# Designing a nanobody against a rhodanese domain

A glutamate, negatively charged and flanked by small and nonpolar residues, sits on the first helix of our target, a rhodanese domain-containing protein from the *Closterium peracerosum-strigosum-littorale* complex.

The target sequence: MASFATVPPSEAKTLLEASHTFLDVRTEEEFAKSHVAGAVNVAVMTGDPHKGASEKRSDFLDIVKSKFKPDTPLVVSCGAGRRAAVAATDLVEAGFTKVVSLEGGLKAWKGEGYALVE

The starting nanobody: QVQLQESGGGLVQAGGSLRLSCAASGRTDSIGIMGWFRQAPGTEREFVAAILWSIGLPYYADSVKGRFTISIDKAKNTVYLQMNSLKPEDTAVYYCAALVRPTRYRSQPYWGQGTQVTVSS

Structure prediction before any mutation:
């Protein structure tokens, strides 16, 4: 299976409660300000694309592979969904088999009233 | 707007097998996840298995992993739960559940009425 599904916040919450780990692909600075409890942060881009030029990090896959097995169930998220799609694409192409992306990112998560921590 | 009908429950001896089916009808074109939960007397309803409808990606509770297999037939709008190596602790009412997406950001749960599975020692 060489694709990933995109799921709304309520489905992502169900998956996290059942088996998935939340992978937050925003910058470390963004993550430190607020994040989903228990999330693991691995930035996929060199910076927030909304604040200036940024590039896909060459070490992203190496870092994720050092933390997770290819069959680890992951919910991938960023602020609005764009970086998560980049990350999820890289992960499935690299052989990760249980990847979903959070529709609308943490913006949608907050819009549904789900908790964030600092 | 979505109705779920379970079937396939019954009485079986430990070590045996059963296959549950859950057919969805109504507005099924926006199903996101379907799955199974179970509830034994005096307990809370617990997760058993789920499957992402779009790509057929399954998920299992640890207690059933390796023994149960969830699958779908999209043409019939049906989810199946193959239960092998059944144990008395699997005795419960099994409920089919669906998360259906009225919008791209929100899902709404629907539940079947349940089907009894009894595993005798």
């Amino acid at each position: 299976m060489a694709s990933f599904a995109t799921v709304p916040p309520s489905e992502a919450k169900t998956l996290l409660e059942a088996s998935h780990t939340f992978l937050d692909v925003r910058t470390e600075e963004e993550f430190a300000k607020s994040h989903v409890a228990g999330a693991v942060n691995v930035a996929v881009m060199t910076g927030d694309p909304h604040k200036g030029a940024s590039e896909k990090r060459s070490d992203f896959l190496d870092i994720v592979k050092s933390k997770f097995k290819p069959d680890t169930p992951l919910v991938v998220s960023c602020g609005a969904g764009r970086r998560a799609a980049v990350a999820a694409t890289d992960l499935v192409e690299a052989g990760f088999t249980k990847v979903v992306s959070l529709e609308g990112g943490l913006k949608a998560w907050k819009g549904e009233g789900y908790a964030l921590v600092e | 707007q979505v109705q779920l009908q379970e079937s396939g429950g019954g009485l079986v001896q430990a070590g045996g097998s059963l296959r549950l089916s859950c057919a969805a009808s109504g507005r099924t074109d926006s199903i996101g996840i379907m799955g199974w939960f179970r509830q034994a007397p005096g307990t809370e309803r617990e997760f058993v298995a789920a499957i992402l409808w779009s790509i057929g990606l399954p998920y299992y509770a640890d207690s059933v992993k390796g023994r149960f297999t969830i699958s779908i037939d999209k043409a019939k709008n049906t989810v199946y739960l193959q239960m092998n190596s059944l144990k008395p602790e699997d005795t419960a009412v099994y409920y089919c559940a669906a998360l259906v997406r009225p919008t791209r950001y929100r899902s709404q749960p629907y539940w079947g009425q349940g089907t009894q599975v009894t595993v005798s020692s």

All structures and outcomes here are computed, and none has been tested in the laboratory. Residues are numbered sequentially along each chain, without an antibody numbering scheme. Mutations are always in the nanobody, and each mutant is compared with its parent, the best design so far. The first parent is the starting nanobody, which has no reliably predicted position on the target.

## 1. S30N and I33S

Is the S30N/I33S mutant predicted to hold the target more tightly? Seemingly not; its grip loosens. In CDR1, serine becomes an amide and a nonpolar isoleucine becomes a small alcohol. Neither design docks convincingly, so contacts cannot explain the loss.

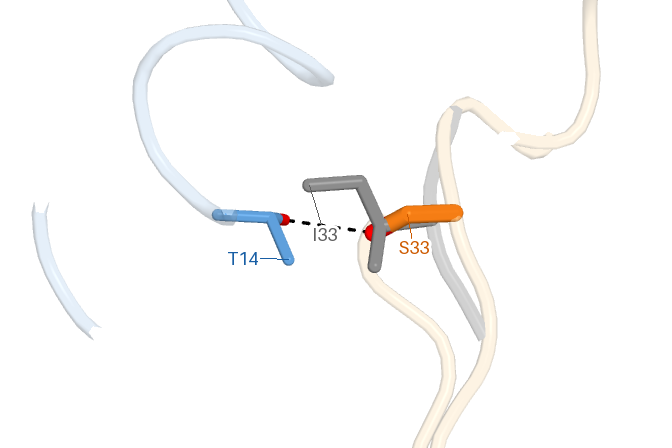
I33S near target Thr14, with the old binder laid onto the new pose, the old side chain in gray, the new one in orange and target residues in blue. Only one of the repeated predictions is pictured each time, with dashes for its possible hydrogen bonds; some don't hold up in repeat predictions, and the text doesn't count them.

## 2. I55P and S107Y

Do I55P and S107Y compromise predicted binding? Yes, they do. Proline restricts the CDR2 backbone, while tyrosine adds a large ring to CDR3. The pose remains uncertain, and either could be responsible.

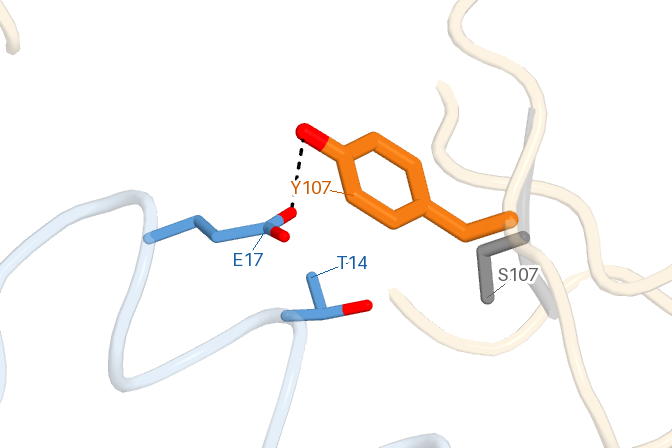
S107Y near target Thr14 and Glu17, with the old binder laid onto the new pose.

## 3. G32R and P58V

The G32R/P58V mutant and its parent are predicted to bind about equally: true or false? False; the mutant does worse. CDR1 loses a flexible glycine and CDR2 a rigid proline. Both changes could reshape a loop, though no dependable pose shows this.

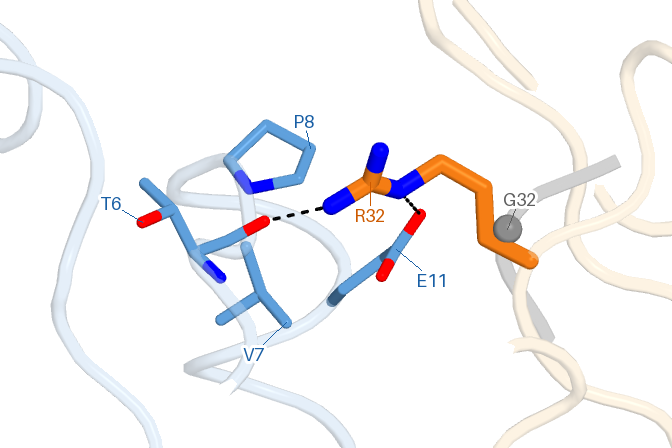
G32R beside target Thr6, Val7, Pro8 and Glu11.

## 4. P109R

Does P109R tighten the modelled grip? Apparently not; it stays similar. A long, positive side chain replaces proline late in CDR3 without settling the nanobody on the target. The parent stays.

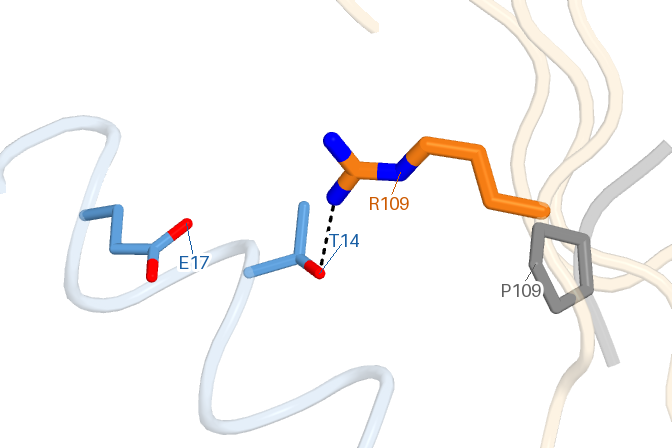
P109R near target Thr14 and Glu17.

## 5. L57E and R101G

Is binding expected to suffer with L57E and R101G? Yes. CDR2 gains a negative charge and CDR3 loses a positive one. With no trustworthy contacts, we cannot tell which matters.

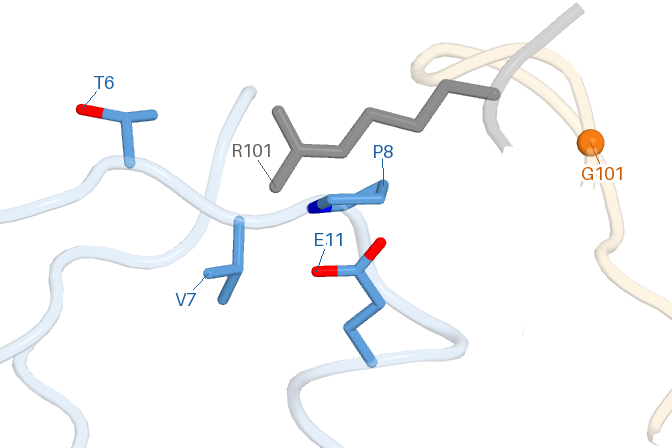
R101G beside target Thr6, Val7, Pro8 and Glu11.

## 6. L52F and I55R

True or false: L52F with I55R leaves predicted binding about the same? False; it weakens. Two aliphatic CDR2 residues become larger, one aromatic and one charged. Crowding is conceivable, but the placement is too doubtful to say.

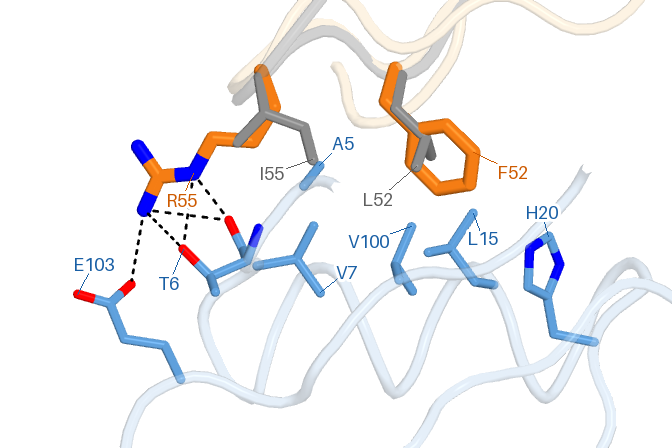
I55R and L52F near target Ala5, Val7, Leu15 and Val100, with the old binder laid onto the new pose.

## 7. I55L and R101S

Should the I55L/R101S mutant hold on more tightly? The prediction says no; its hold slackens. The CDR2 change only moves a branch, whereas the CDR3 change removes a charge. Both losing pairs that replace Arg101 cast suspicion on that change, but neither isolates it or yields a clear pose.

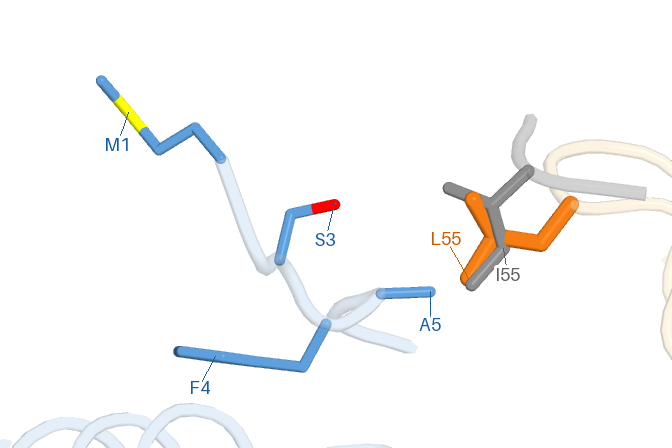
I55L beside target Met1, Ser3, Phe4 and Ala5.

## 8. L57S

Does L57S compromise computed binding? No, it is about unchanged. This CDR2 position tolerates a small polar side chain in place of leucine, although the docking is still unresolved. The mutation is not kept.

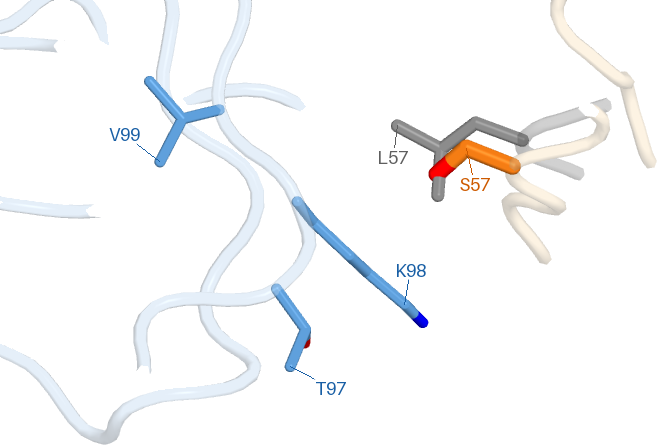
L57S near target Thr97, Lys98 and Val99.

## 9. Y105R

The Y105R mutant should bind about as well as its parent: true or false? False; it is predicted to bind worse. This single mutation suggests that CDR3 position 105 prefers tyrosine's ring to a flexible, charged chain. No reliable contacts show why.

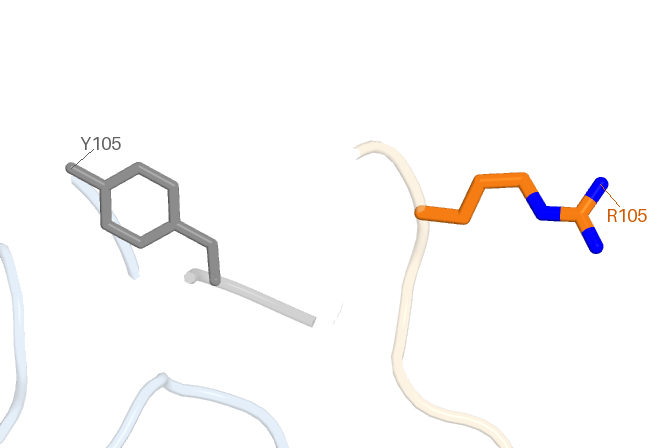
Y105R, with the old binder laid onto the new pose and no target residue close enough to draw.

## 10. I55V and Y59W

Do I55V and Y59W give a firmer predicted hold? Seemingly not; it stays similar. Contacts do become readable in CDR2: Val55 rests against target Ala5, and Trp59 against target Leu15. These nonpolar pairings are chemically sensible but bring no clear gain, so the parent stays.

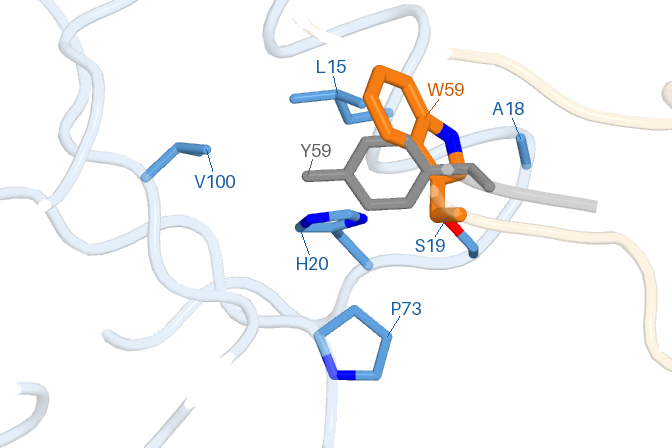
Y59W among target Leu15, Ala18, His20 and Pro73.

## 11. G32E and L52F

Do G32E and L52F harm modelled binding? Yes. CDR1 gains an acid and CDR2 a bulky ring, with no credible pose to interpret. Phe52 has now appeared in two losing pairs, though never alone.

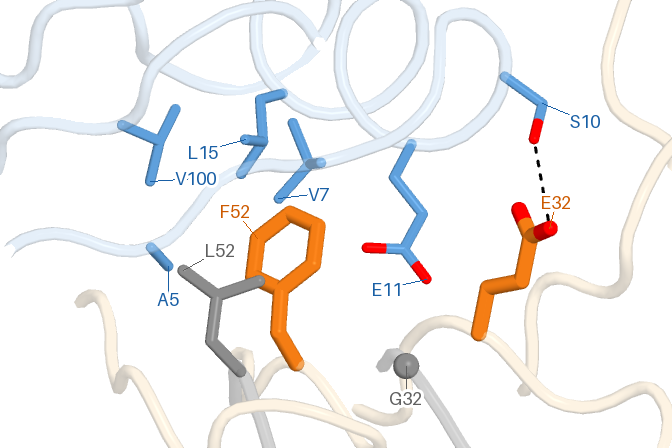
L52F and G32E near target Ala5, Val7, Glu11, Leu15 and Val100.

## 12. L99M

True or false: the L99M mutant and its parent have about equal predicted affinity? False; the mutant binds better in the model. Where Leu99 in CDR3 had no assignable partners, Met99 lies against Ser10 and Glu11 on the target's first helix. Methionine is unbranched and flexible, which may let it follow that surface more closely. This mutant becomes the parent.

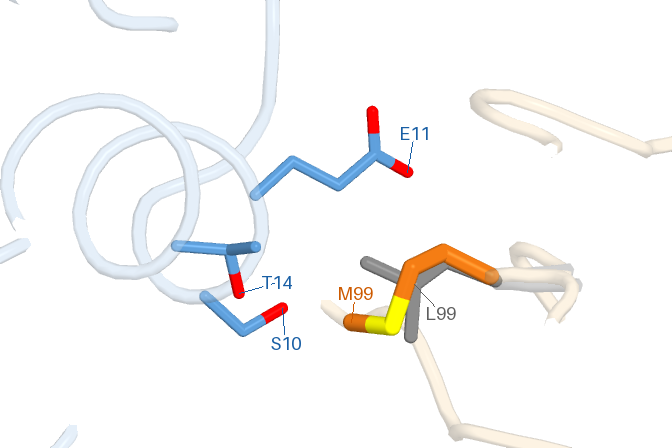
L99M beside target Ser10, Glu11 and Thr14.

## 13. L52V and Y59Q

Is the L52V/Y59Q mutant expected to grip more tightly? No; its grip loosens sharply. In the parent's CDR2, Leu52 only grazes target Ala5, Val7 and Val100. Tyr59 does more, pressing against target Leu15, His20, Pro73 and Lys98 and hydrogen bonding to His20.

The mutant no longer has a dependable pose. Glutamine can form hydrogen bonds but lacks a broad, flat face, so losing the ring is a plausible cause. Position 52 changes too, however.

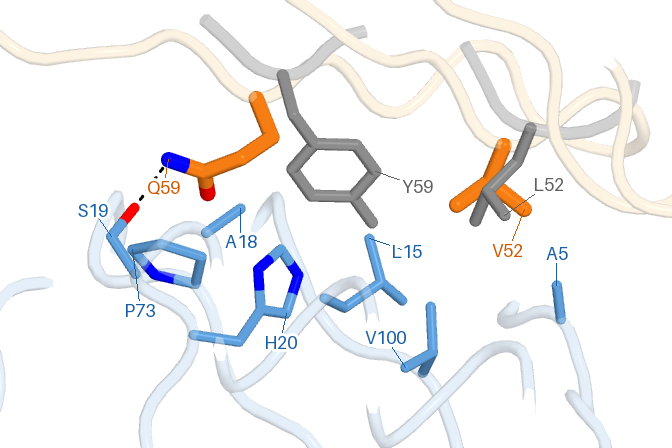
Y59Q and L52V near target Ala5, Leu15, His20, Pro73 and Val100.

## 14. L57S and P102V

Do L57S and P102V compromise predicted binding? They don't; they strengthen it greatly. In CDR2, Leu57 leans on target Lys98, while Ser57 merely brushes Thr97 and Lys98. In CDR3, neither Pro102 nor Val102 makes lasting contact with the target.

The new contacts appear elsewhere, as nanobody Tyr105 settles against target Pro9 and Glu112. Removing proline may free CDR3 to place that ring. L57S alone was neutral earlier, but on a different parent, so P102V cannot take sole credit. Both mutations are carried forward.

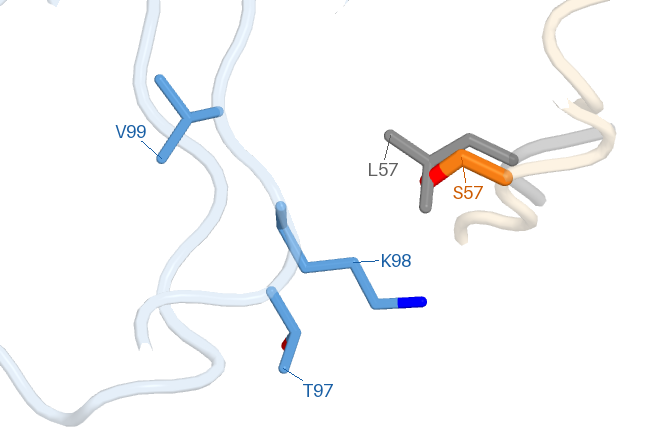
L57S beside target Thr97, Lys98 and Val99.

## 15. L52V and Y59F

The L52V/Y59F mutant is predicted to match its parent: true or false? False; it does better. Leu52's glancing contacts with target Ala5, Leu15 and Val100 give way to Val52 sitting snugly against Val100. The ring at 59 shifts from target His20, Pro73 and Lys98 to Leu15, Ala18 and His20, a largely nonpolar patch suited to phenylalanine.

Val52 also featured in the sharp loss with Gln59. The parents differ, but the contrast suggests that position 59 needs a ring and can spare the hydroxyl. Both mutations pass into the new parent.

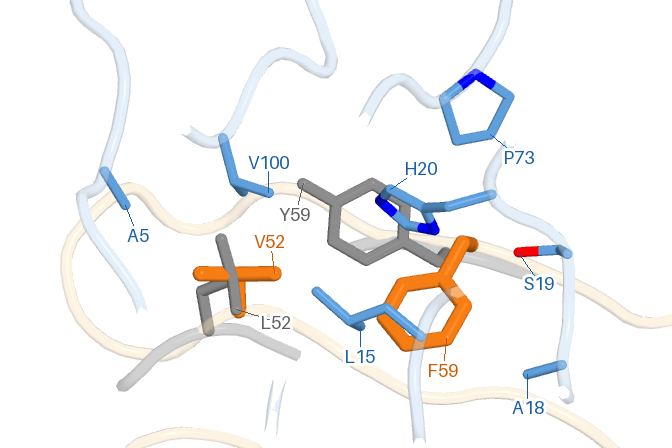
Y59F and L52V among target Leu15, Ala18, His20 and Val100.

## 16. P58W and Y105N

Do P58W and Y105N tighten the computed hold? Seemingly not; it loosens. In CDR2, Trp58 keeps Pro58's backbone hydrogen bond to target Lys98 and adds packing there. In CDR3, Tyr105 nestles against target Pro9, Glu103, Ala108 and Glu112, whereas Asn105 only skims Pro8, Pro9, Ser10 and Glu112.

Nanobody Arg104 also loses its packing and salt bridge with target Glu103. The missing ring is the likelier cause, in line with Y105R, though Trp58 may contribute. The parent stays.

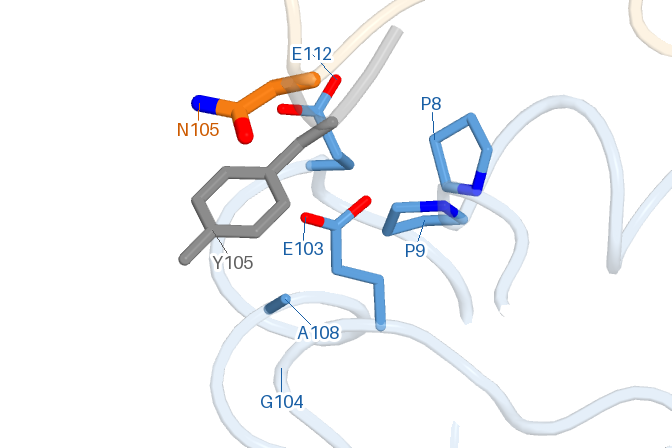
Y105N near target Pro9, Glu103, Ala108 and Glu112.

## What this target wants

The best design is mutant 15, carrying L52V, L57S, Y59F, L99M and P102V. It has a confidently modelled interface and is predicted to bind far better than the start.

Its sequence: QVQLQESGGGLVQAGGSLRLSCAASGRTDSIGIMGWFRQAPGTEREFVAAIVWSIGSPFYADSVKGRFTISIDKAKNTVYLQMNSLKPEDTAVYYCAAMVRVTRYRSQPYWGQGTQVTVSS

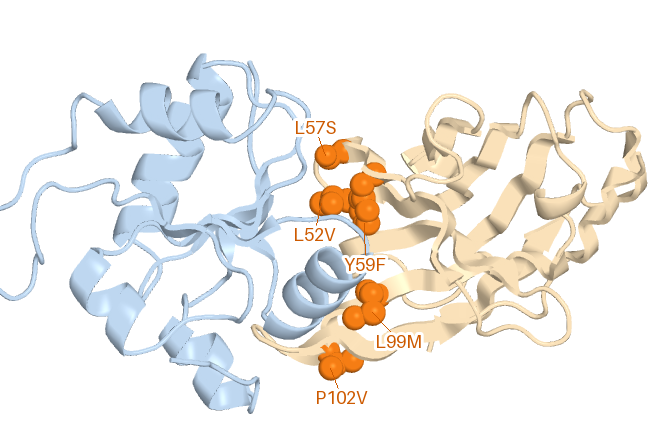
The whole final complex, with the target in pale blue, the binder in pale orange and side chains that differ from the start as orange spheres.

The predictions favor nonpolar side chains against the target's first helix and neighboring strands. Nanobody Phe59 covers target Leu15, Ala18 and His20, supported by Ile33 on Glu11 and Leu15 and by framework Phe47 on Ala18. Val52 meets target Val100, and Ile55 meets Phe4 and Ala5. Pro58 adds a backbone hydrogen bond to target Lys98.

In CDR3, they favor a flexible methionine at 99, an aromatic ring at 105 and positive charges facing the target's glutamates. Nanobody Arg101, Arg104 and Arg106 form salt bridges with target Glu11, Glu103 and Glu112, respectively. Arg101 also hydrogen bonds to the backbone of target Thr6, and Ser107 hydrogen bonds to target Ser10 and Glu11. Target Glu11 is thus a hub, touched by nanobody positions 33, 99, 101 and 107. Serine at 57 and valine at 102 help as a pair, perhaps through loop shape.

The predictions weigh against giving up the rings at 59 and 105, enlarging 52 to phenylalanine, or removing Arg101. Of these warnings, only the one at 105 has support from a single mutation; the others rest on pairs.